# Reading a minibinder interface on a DUF4377 protein

The target is a DUF4377 domain-containing protein from Bacteroidota, possibly a single domain of it.

Target sequence: MFKRQHIYLLSCLLSALILLNSCEEIVEEILVGCNSYNYPVLVEKQLKDGKVNVFYSDHVWAEIKNDPQDDSDYNYHFNVSDGLPDGMNWFVEGRRVIFEGTPTESGSFGFMVEVWAEVNEEWLYTEDIPELCTEYASEGFTIYIGE

Its site is largely a surface of strands, where His77, Phe91, Trp116 and Tyr136 offer rings and Asn79 and Asn89 offer hydrogen bonds. Acidic residues, including Glu114, Glu118, Glu131 and Glu135, lie in the strands and loops.

The starting design, a 91-residue minibinder: QQQQRQRQQQQRELQEMLQSLRELAQALQQVSGSPGAGQAARQFQQLVQVARRIMNSQNSSTRFRNYREYFRVRRRLRRSLRRLRRRQRRQ

The binder meets the target through helices 1 and 3. Each mutant is made from the best design so far, called the parent, and compared with it. All structures and binding changes here come from calculation, and none has been measured.

## 1. What does p.Arg5Lys + p.Arg79Lys do?

The pair is predicted to boost binding, and this mutant becomes the parent. In helix 1, Lys5 keeps arginine's contact with target Phe91 and its salt bridge to Glu100. In helix 3, Lys79 reaches target Glu131, where Arg79 had no steady partner. That new charge pair may help, though neither substitution is tested alone.

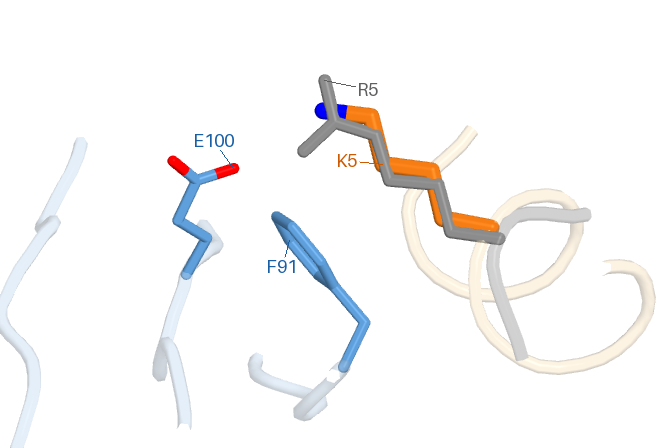
Binder p.Arg5Lys beside target Phe91 and Glu100, with the old side chain gray, the new one orange and target residues blue. Only one of the repeated predictions is pictured each time, with dashes for its possible hydrogen bonds; a bond that most other predictions lack is treated as absent in the text.

## 2. How does p.Leu24Phe + p.Phe64Asn + p.Lys79Ser fare?

The modelled interaction gets much weaker. Phe64, in helix 3, lay across target His77, Phe78, Asn79, Glu114, Val115 and Tyr136, whereas the smaller Asn64 reaches only His77 and Asn79. Its hydrogen bonds probably cannot replace that broad packing. Ser79 also reduces the salt bridge with target Glu131 to a hydrogen bond, and position 24 in helix 1 switches from target Trp123 to Leu124 as the pose shifts.

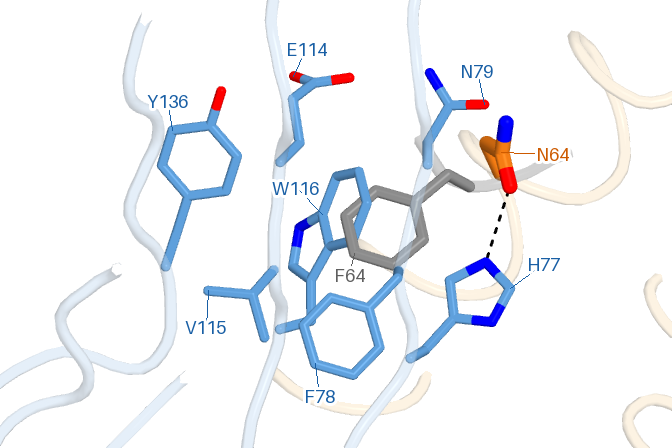
Binder p.Phe64Asn among target His77, Phe78, Asn79, Glu114, Val115, Trp116 and Tyr136.

## 3. What follows from p.Arg12Leu + p.Ser60Tyr + p.Arg74Tyr?

The calculation strongly disfavors this mutant and cannot place it reliably. In the parent's helix 3, Ser60 hydrogen-bonds to target Asn79 and Arg74 pairs with Glu118. Tyrosine may be too bulky for the first role and lacks the charge for the second. Arg12, in helix 1, only grazed target Val92.

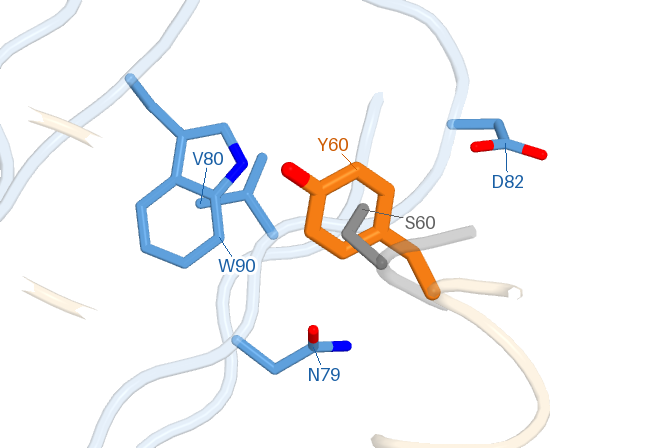
Binder p.Ser60Tyr near target Asn79, Val80, Asp82 and Trp90.

## 4. And p.Glu16Phe + p.Ser61Gly + p.Arg74Phe?

Predicted binding falls sharply, with no dependable pose. Phe74 cannot form arginine's salt bridge to target Glu118. Gly61 lacks the hydroxyl of Ser61, which hydrogen-bonded to target Asn79, and glycine may also loosen helix 3. Glu16, in helix 1, had no steady contact to lose.

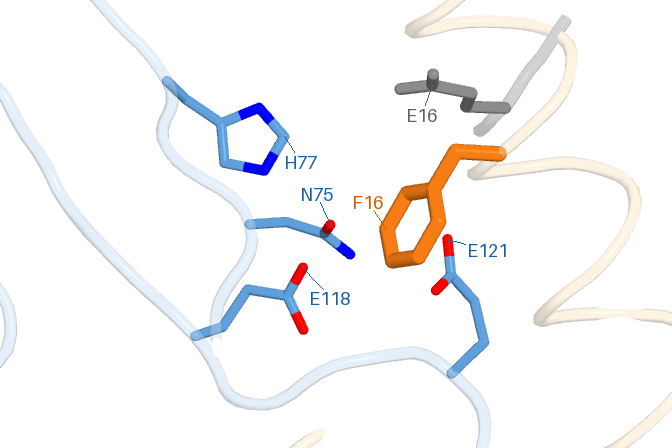
Binder p.Glu16Phe near target Asn75, His77, Glu118 and Glu121.

## 5. Does p.Glu16Ala + p.Glu23Arg matter?

It is computed to be highly unfavorable, and the binder's placement becomes uncertain. Neither helix 1 glutamate had a steady target partner, so the contacts do not explain this. Making a binder more positive evidently need not help against an acidic target.

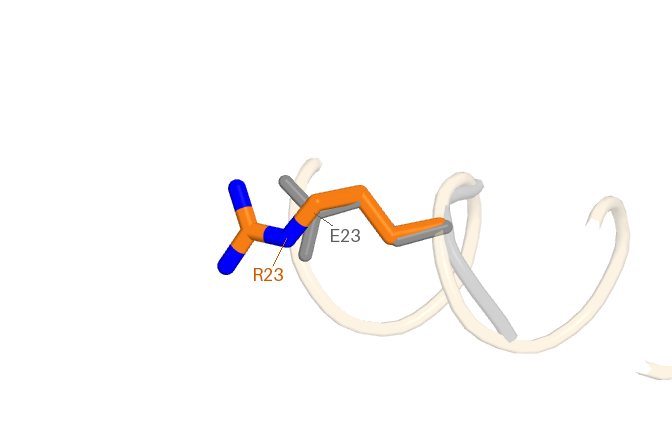
Binder p.Glu23Arg laid onto the parent's pose, with no target residue close enough to draw.

## 6. What about p.Ser60Leu + p.Arg74Asn + p.Arg75Glu?

The modelled interaction weakens greatly, leaving no trustworthy pose. Arg75 in helix 3 paired with target Glu29, Glu131 and Glu135, which would be expected to repel a glutamate. Asn74 also gives up the charge facing target Glu118, and Leu60 has no hydroxyl for target Asn79.

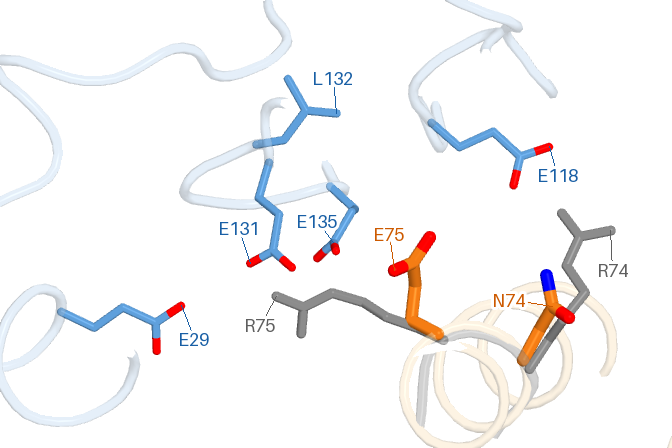
Binder p.Arg75Glu + p.Arg74Asn laid onto the parent's pose, near target Glu29, Glu118, Glu131, Leu132 and Glu135.

## 7. Where does p.Arg78Val + p.Arg86His lead?

It is predicted to diminish binding severely, and no reliable complex emerges. Arg78 in helix 3 did double duty, resting against target Trp123 and pairing with Glu118. Short, uncharged valine seems ill suited to that combination. Arg86, further along, only brushed target Glu127.

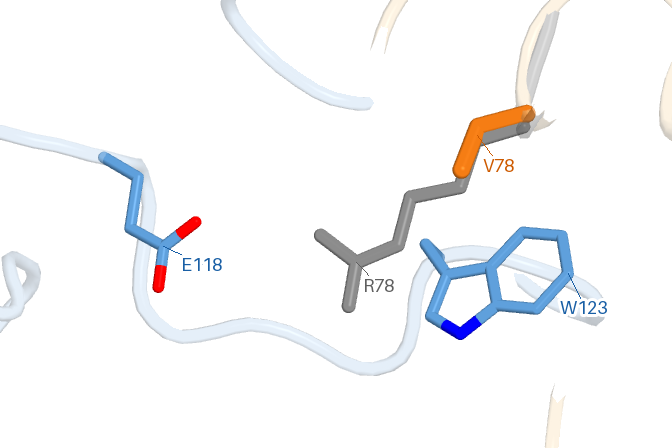
Binder p.Arg78Val laid onto the parent's pose, beside target Glu118 and Trp123.

## 8. How is p.Lys5Leu + p.Arg78Asp + p.Arg90Asn received?

This mutant is heavily disfavored by the calculation, which leaves its position unresolved. Asp78 puts a negative charge where arginine paired with target Glu118, and Leu5 cannot keep lysine's salt bridge to target Glu100. Either could be costly. Arg90, late in helix 3, had no steady partner.

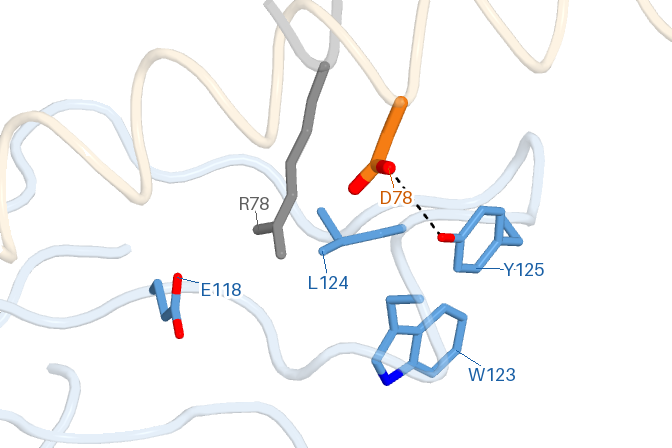
Binder p.Arg78Asp near target Glu118, Trp123, Leu124 and Tyr125.

## 9. What comes of p.Leu18Tyr + p.Arg68Met + p.Arg75Lys?

The modelled interaction gets stronger, and all three substitutions pass into the new parent. In helix 3, Met68 loses arginine's salt bridge to target Glu114 but stays against Trp116 and Tyr136, rings that plausibly suit its flexible, nonpolar chain. Lys75 retains only the bridge to target Glu135, while binder Phe64 and Phe71 gain packing with target Trp116 and Glu118, respectively. Position 18 in helix 1 has no steady contact before or after. The credit cannot be divided.

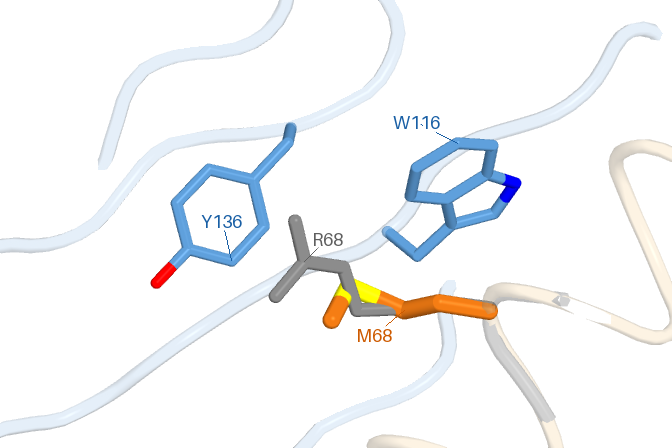
Binder p.Arg68Met beside target Trp116 and Tyr136, with the old binder laid onto the new pose.

## 10. What is the effect of p.Gln9Asn + p.Ser34Lys?

Predicted binding is essentially unchanged, so the parent stays. Although the pose shifts, the shorter Asn9 in helix 1 keeps glutamine's packing against target Val92 and the hydrogen bond to its backbone. Either amide seems able to serve. Position 34, in a loop, makes no steady contact as serine or lysine.

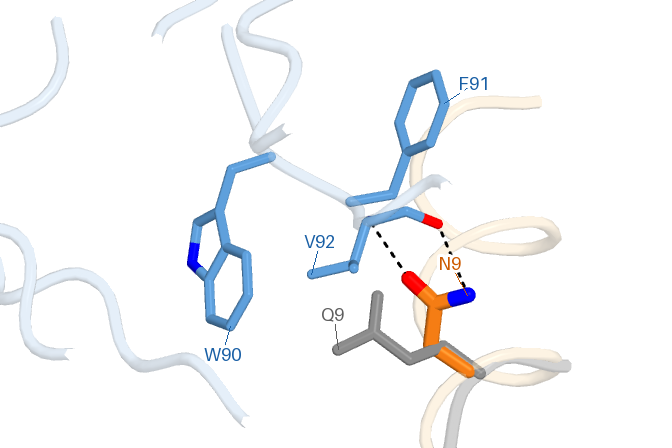
Binder p.Gln9Asn beside target Trp90, Phe91 and Val92.

## 11. And p.Gln9Asn + p.Phe71Trp?

This pair is favored by the calculation, and both are carried forward. Asn9 again holds target Val92. In helix 3, the larger Trp71 keeps phenylalanine's contacts with target His77 and Trp116 but leaves Glu118. The pose shifts: binder Glu13 now touches and hydrogen-bonds to target His77, Arg82 meets Leu124, and Phe64 parts from Trp116. Since Asn9 brought no gain in mutant 10, tryptophan is the likelier contributor, though it is never tested alone.

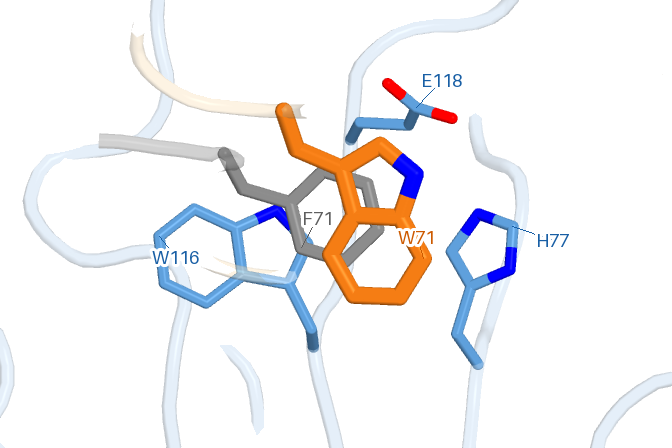
Binder p.Phe71Trp beside target His77, Trp116 and Glu118.

## 12. How does p.Lys5Trp + p.Glu13Asp + p.Ser20Lys compare?

These helix 1 substitutions are computed to be very unfavorable. Trp5 lies against target Phe91 as lysine did, but Asp13 loses His77, perhaps because it is shorter than glutamate. Binder Asn9 also lets go of target Val92. Lys20 merely skims target Glu121, where serine had no steady contact.

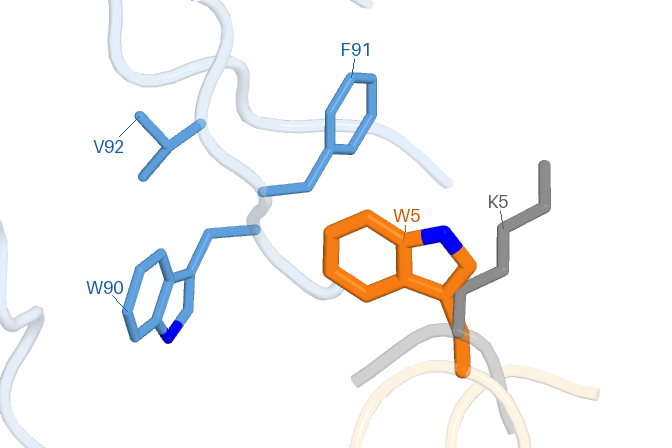
Binder p.Lys5Trp near target Trp90, Phe91 and Val92, with the old binder laid onto the new pose.

## 13. What happens with p.Lys5Glu + p.Ser60Ala?

The modelled interaction becomes far weaker. Glu5 still touches target Phe91 despite the reversed charge, while Ala60, lacking a hydroxyl, loses the hydrogen bond to target Asn79. The pose shifts, breaking the hydrogen bonds from binder Asn9 and Glu13 to target Val92 and His77. Either substitution might be responsible.

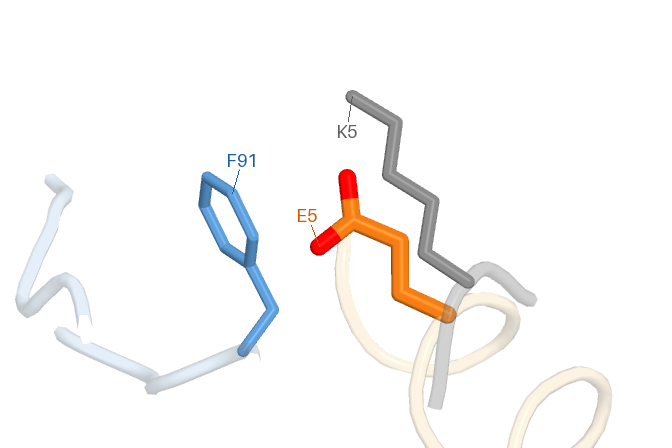
Binder p.Lys5Glu beside target Phe91, with the old binder laid onto the new pose.

## 14. Does p.Gln3Glu + p.Arg65Leu make a difference?

The calculation is about indifferent, and the parent is retained. Position 3 in helix 1 only grazes target Asn89 with either side chain. In helix 3, Leu65 gives up arginine's salt bridge to target Glu114 and finds no steady replacement, which suggests that this bridge is dispensable.

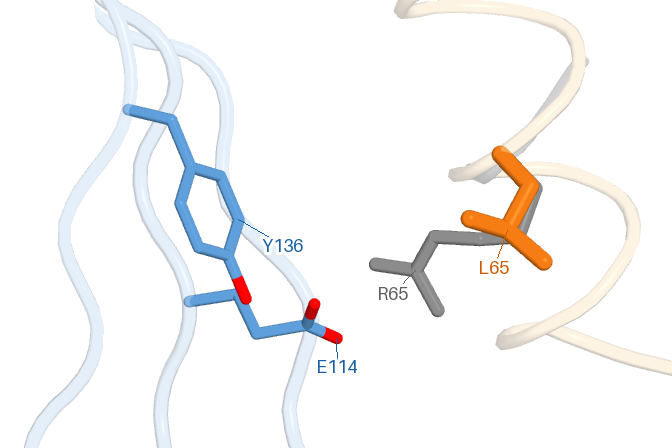
Binder p.Arg65Leu near target Glu114 and Tyr136.

## 15. What of p.Arg12Phe + p.Glu13Leu + p.Arg78His?

A large loss of binding is predicted. Leu13 cannot make glutamate's hydrogen bond and scarcely reaches target His77, a plausible cause. His78 rests on and hydrogen-bonds to target Trp123, whereas Arg78 in this parent only brushed Glu118, but binder Arg82 loses target Leu124. Position 12 stays without a steady partner.

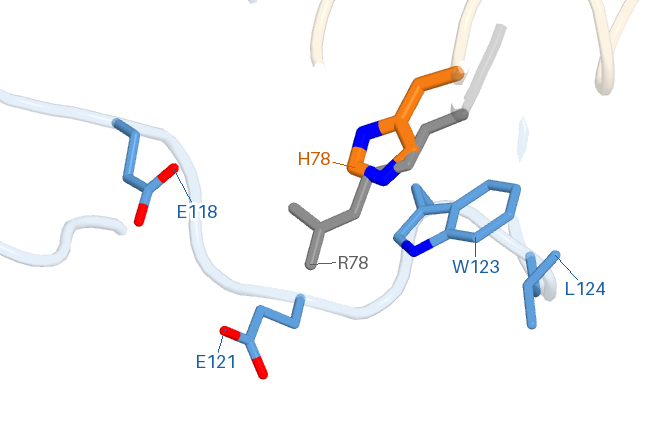
Binder p.Arg78His near target Glu118, Glu121, Trp123 and Leu124.

## 16. How does p.Glu13Lys + p.Glu16Gln turn out?

The pair is strongly disfavored, and the calculation yields no credible placement. Gln16 removes a negative charge near target Glu118, which in principle should ease repulsion. Lys13, however, cannot accept a hydrogen bond from target His77 as glutamate can. That may outweigh any relief, although replacing Glu16 also accompanied steep predicted losses in mutants 4 and 5.

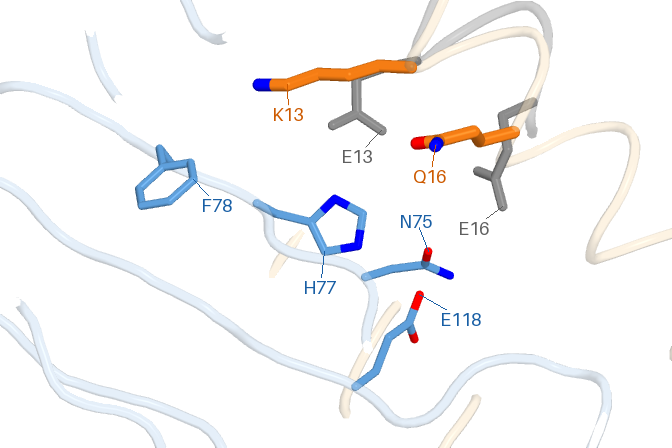
Binder p.Glu13Lys + p.Glu16Gln near target Asn75, His77, Phe78 and Glu118.

## 17. What does p.Asn9Phe + p.Lys75Arg bring?

It is predicted to diminish binding. Phe9 lies against target Trp90 and Val92, but its ring cannot hydrogen-bond to the Val92 backbone, which binder Arg12 does instead. Arg75 only skims target Glu131 and Glu135, losing lysine's salt bridge to the latter, and binder Ser61 loses its bond to target Asn79. The added packing apparently fails to repay these polar losses.

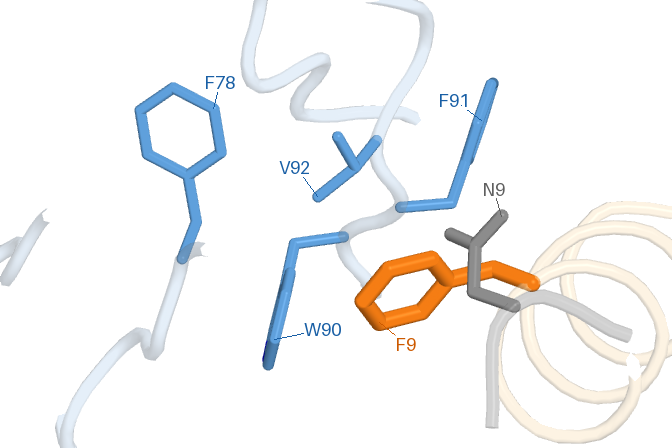
Binder p.Asn9Phe near target Phe78, Trp90, Phe91 and Val92.

## 18. And p.Lys5Phe + p.Trp71Arg?

The modelled interaction gets considerably weaker. Phe5 keeps the contact with target Phe91, and Arg71 keeps His77 and Trp116 while adding a salt bridge to Glu118. Yet the pose shifts, separating binder Asn9 from target Val92 and Gln2 from Glu100. New charge pairs may count for little if helix 1 is displaced.

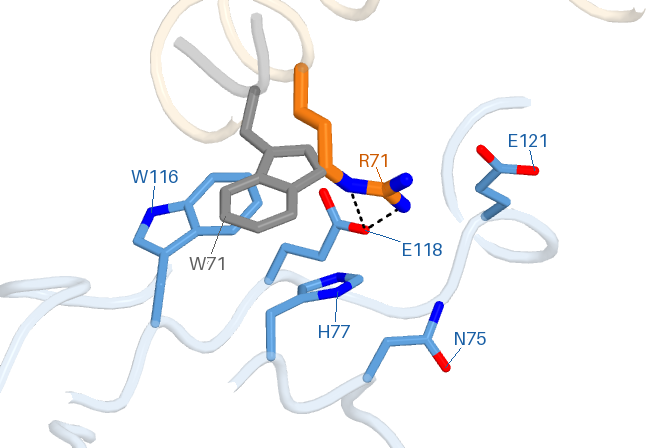
Binder p.Trp71Arg near target Asn75, His77, Trp116, Glu118 and Glu121.

## What does this target want from a binder?

The best design is mutant 11, carrying p.Arg5Lys + p.Gln9Asn + p.Leu18Tyr + p.Arg68Met + p.Phe71Trp + p.Arg75Lys + p.Arg79Lys. The calculation favors it greatly over the start and is confident of its interface.

Its sequence: QQQQKQRQNQQRELQEMYQSLRELAQALQQVSGSPGAGQAARQFQQLVQVARRIMNSQNSSTRFRNYMEYWRVRKRLRKSLRRLRRRQRRQ

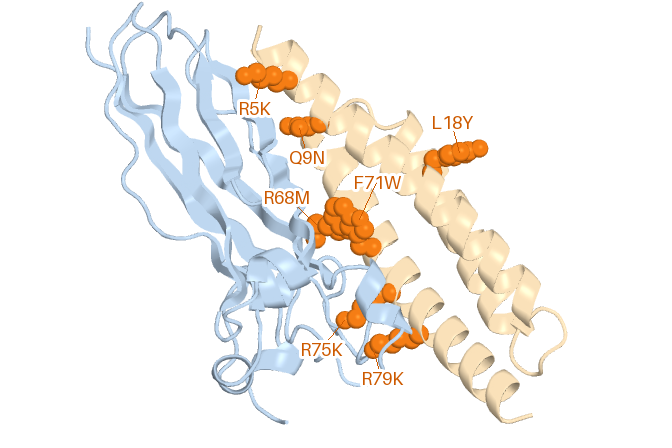
The whole final complex, with the target pale blue, the binder pale orange and side chains that differ from the start as orange spheres.

Because substitutions always come in groups, the lessons for single positions are inferences. On helix 3, the predictions favor large nonpolar side chains: Phe64 across target His77, Phe78 and Val115, Met68 against Trp116 and Tyr136, and Trp71 against His77 and Trp116. Beside these they favor small serines at 60 and 61 for target Asn79, and positive charges at 74, 75 and 79 for Glu118, Glu135 and Glu131. Binder Arg82 and Arg85 extend the interface to target Leu124 and Tyr125.

On helix 1, they favor lysine at 5 against target Phe91, an amide at 9 for the Val92 backbone, and glutamate at 13 for His77. Binder positions 3, 34 and 65 appear tolerant.

The predictions argue against shrinking binder Phe64, putting acids opposite the target's glutamates at 75 or 78, and trading hydrogen-bonding side chains for nonpolar ones. Every mutant that replaces binder Lys5, Glu13, Glu16, Ser60, Arg74 or Arg78 is computed to be far less favorable, so these are best kept, even where their contacts look modest.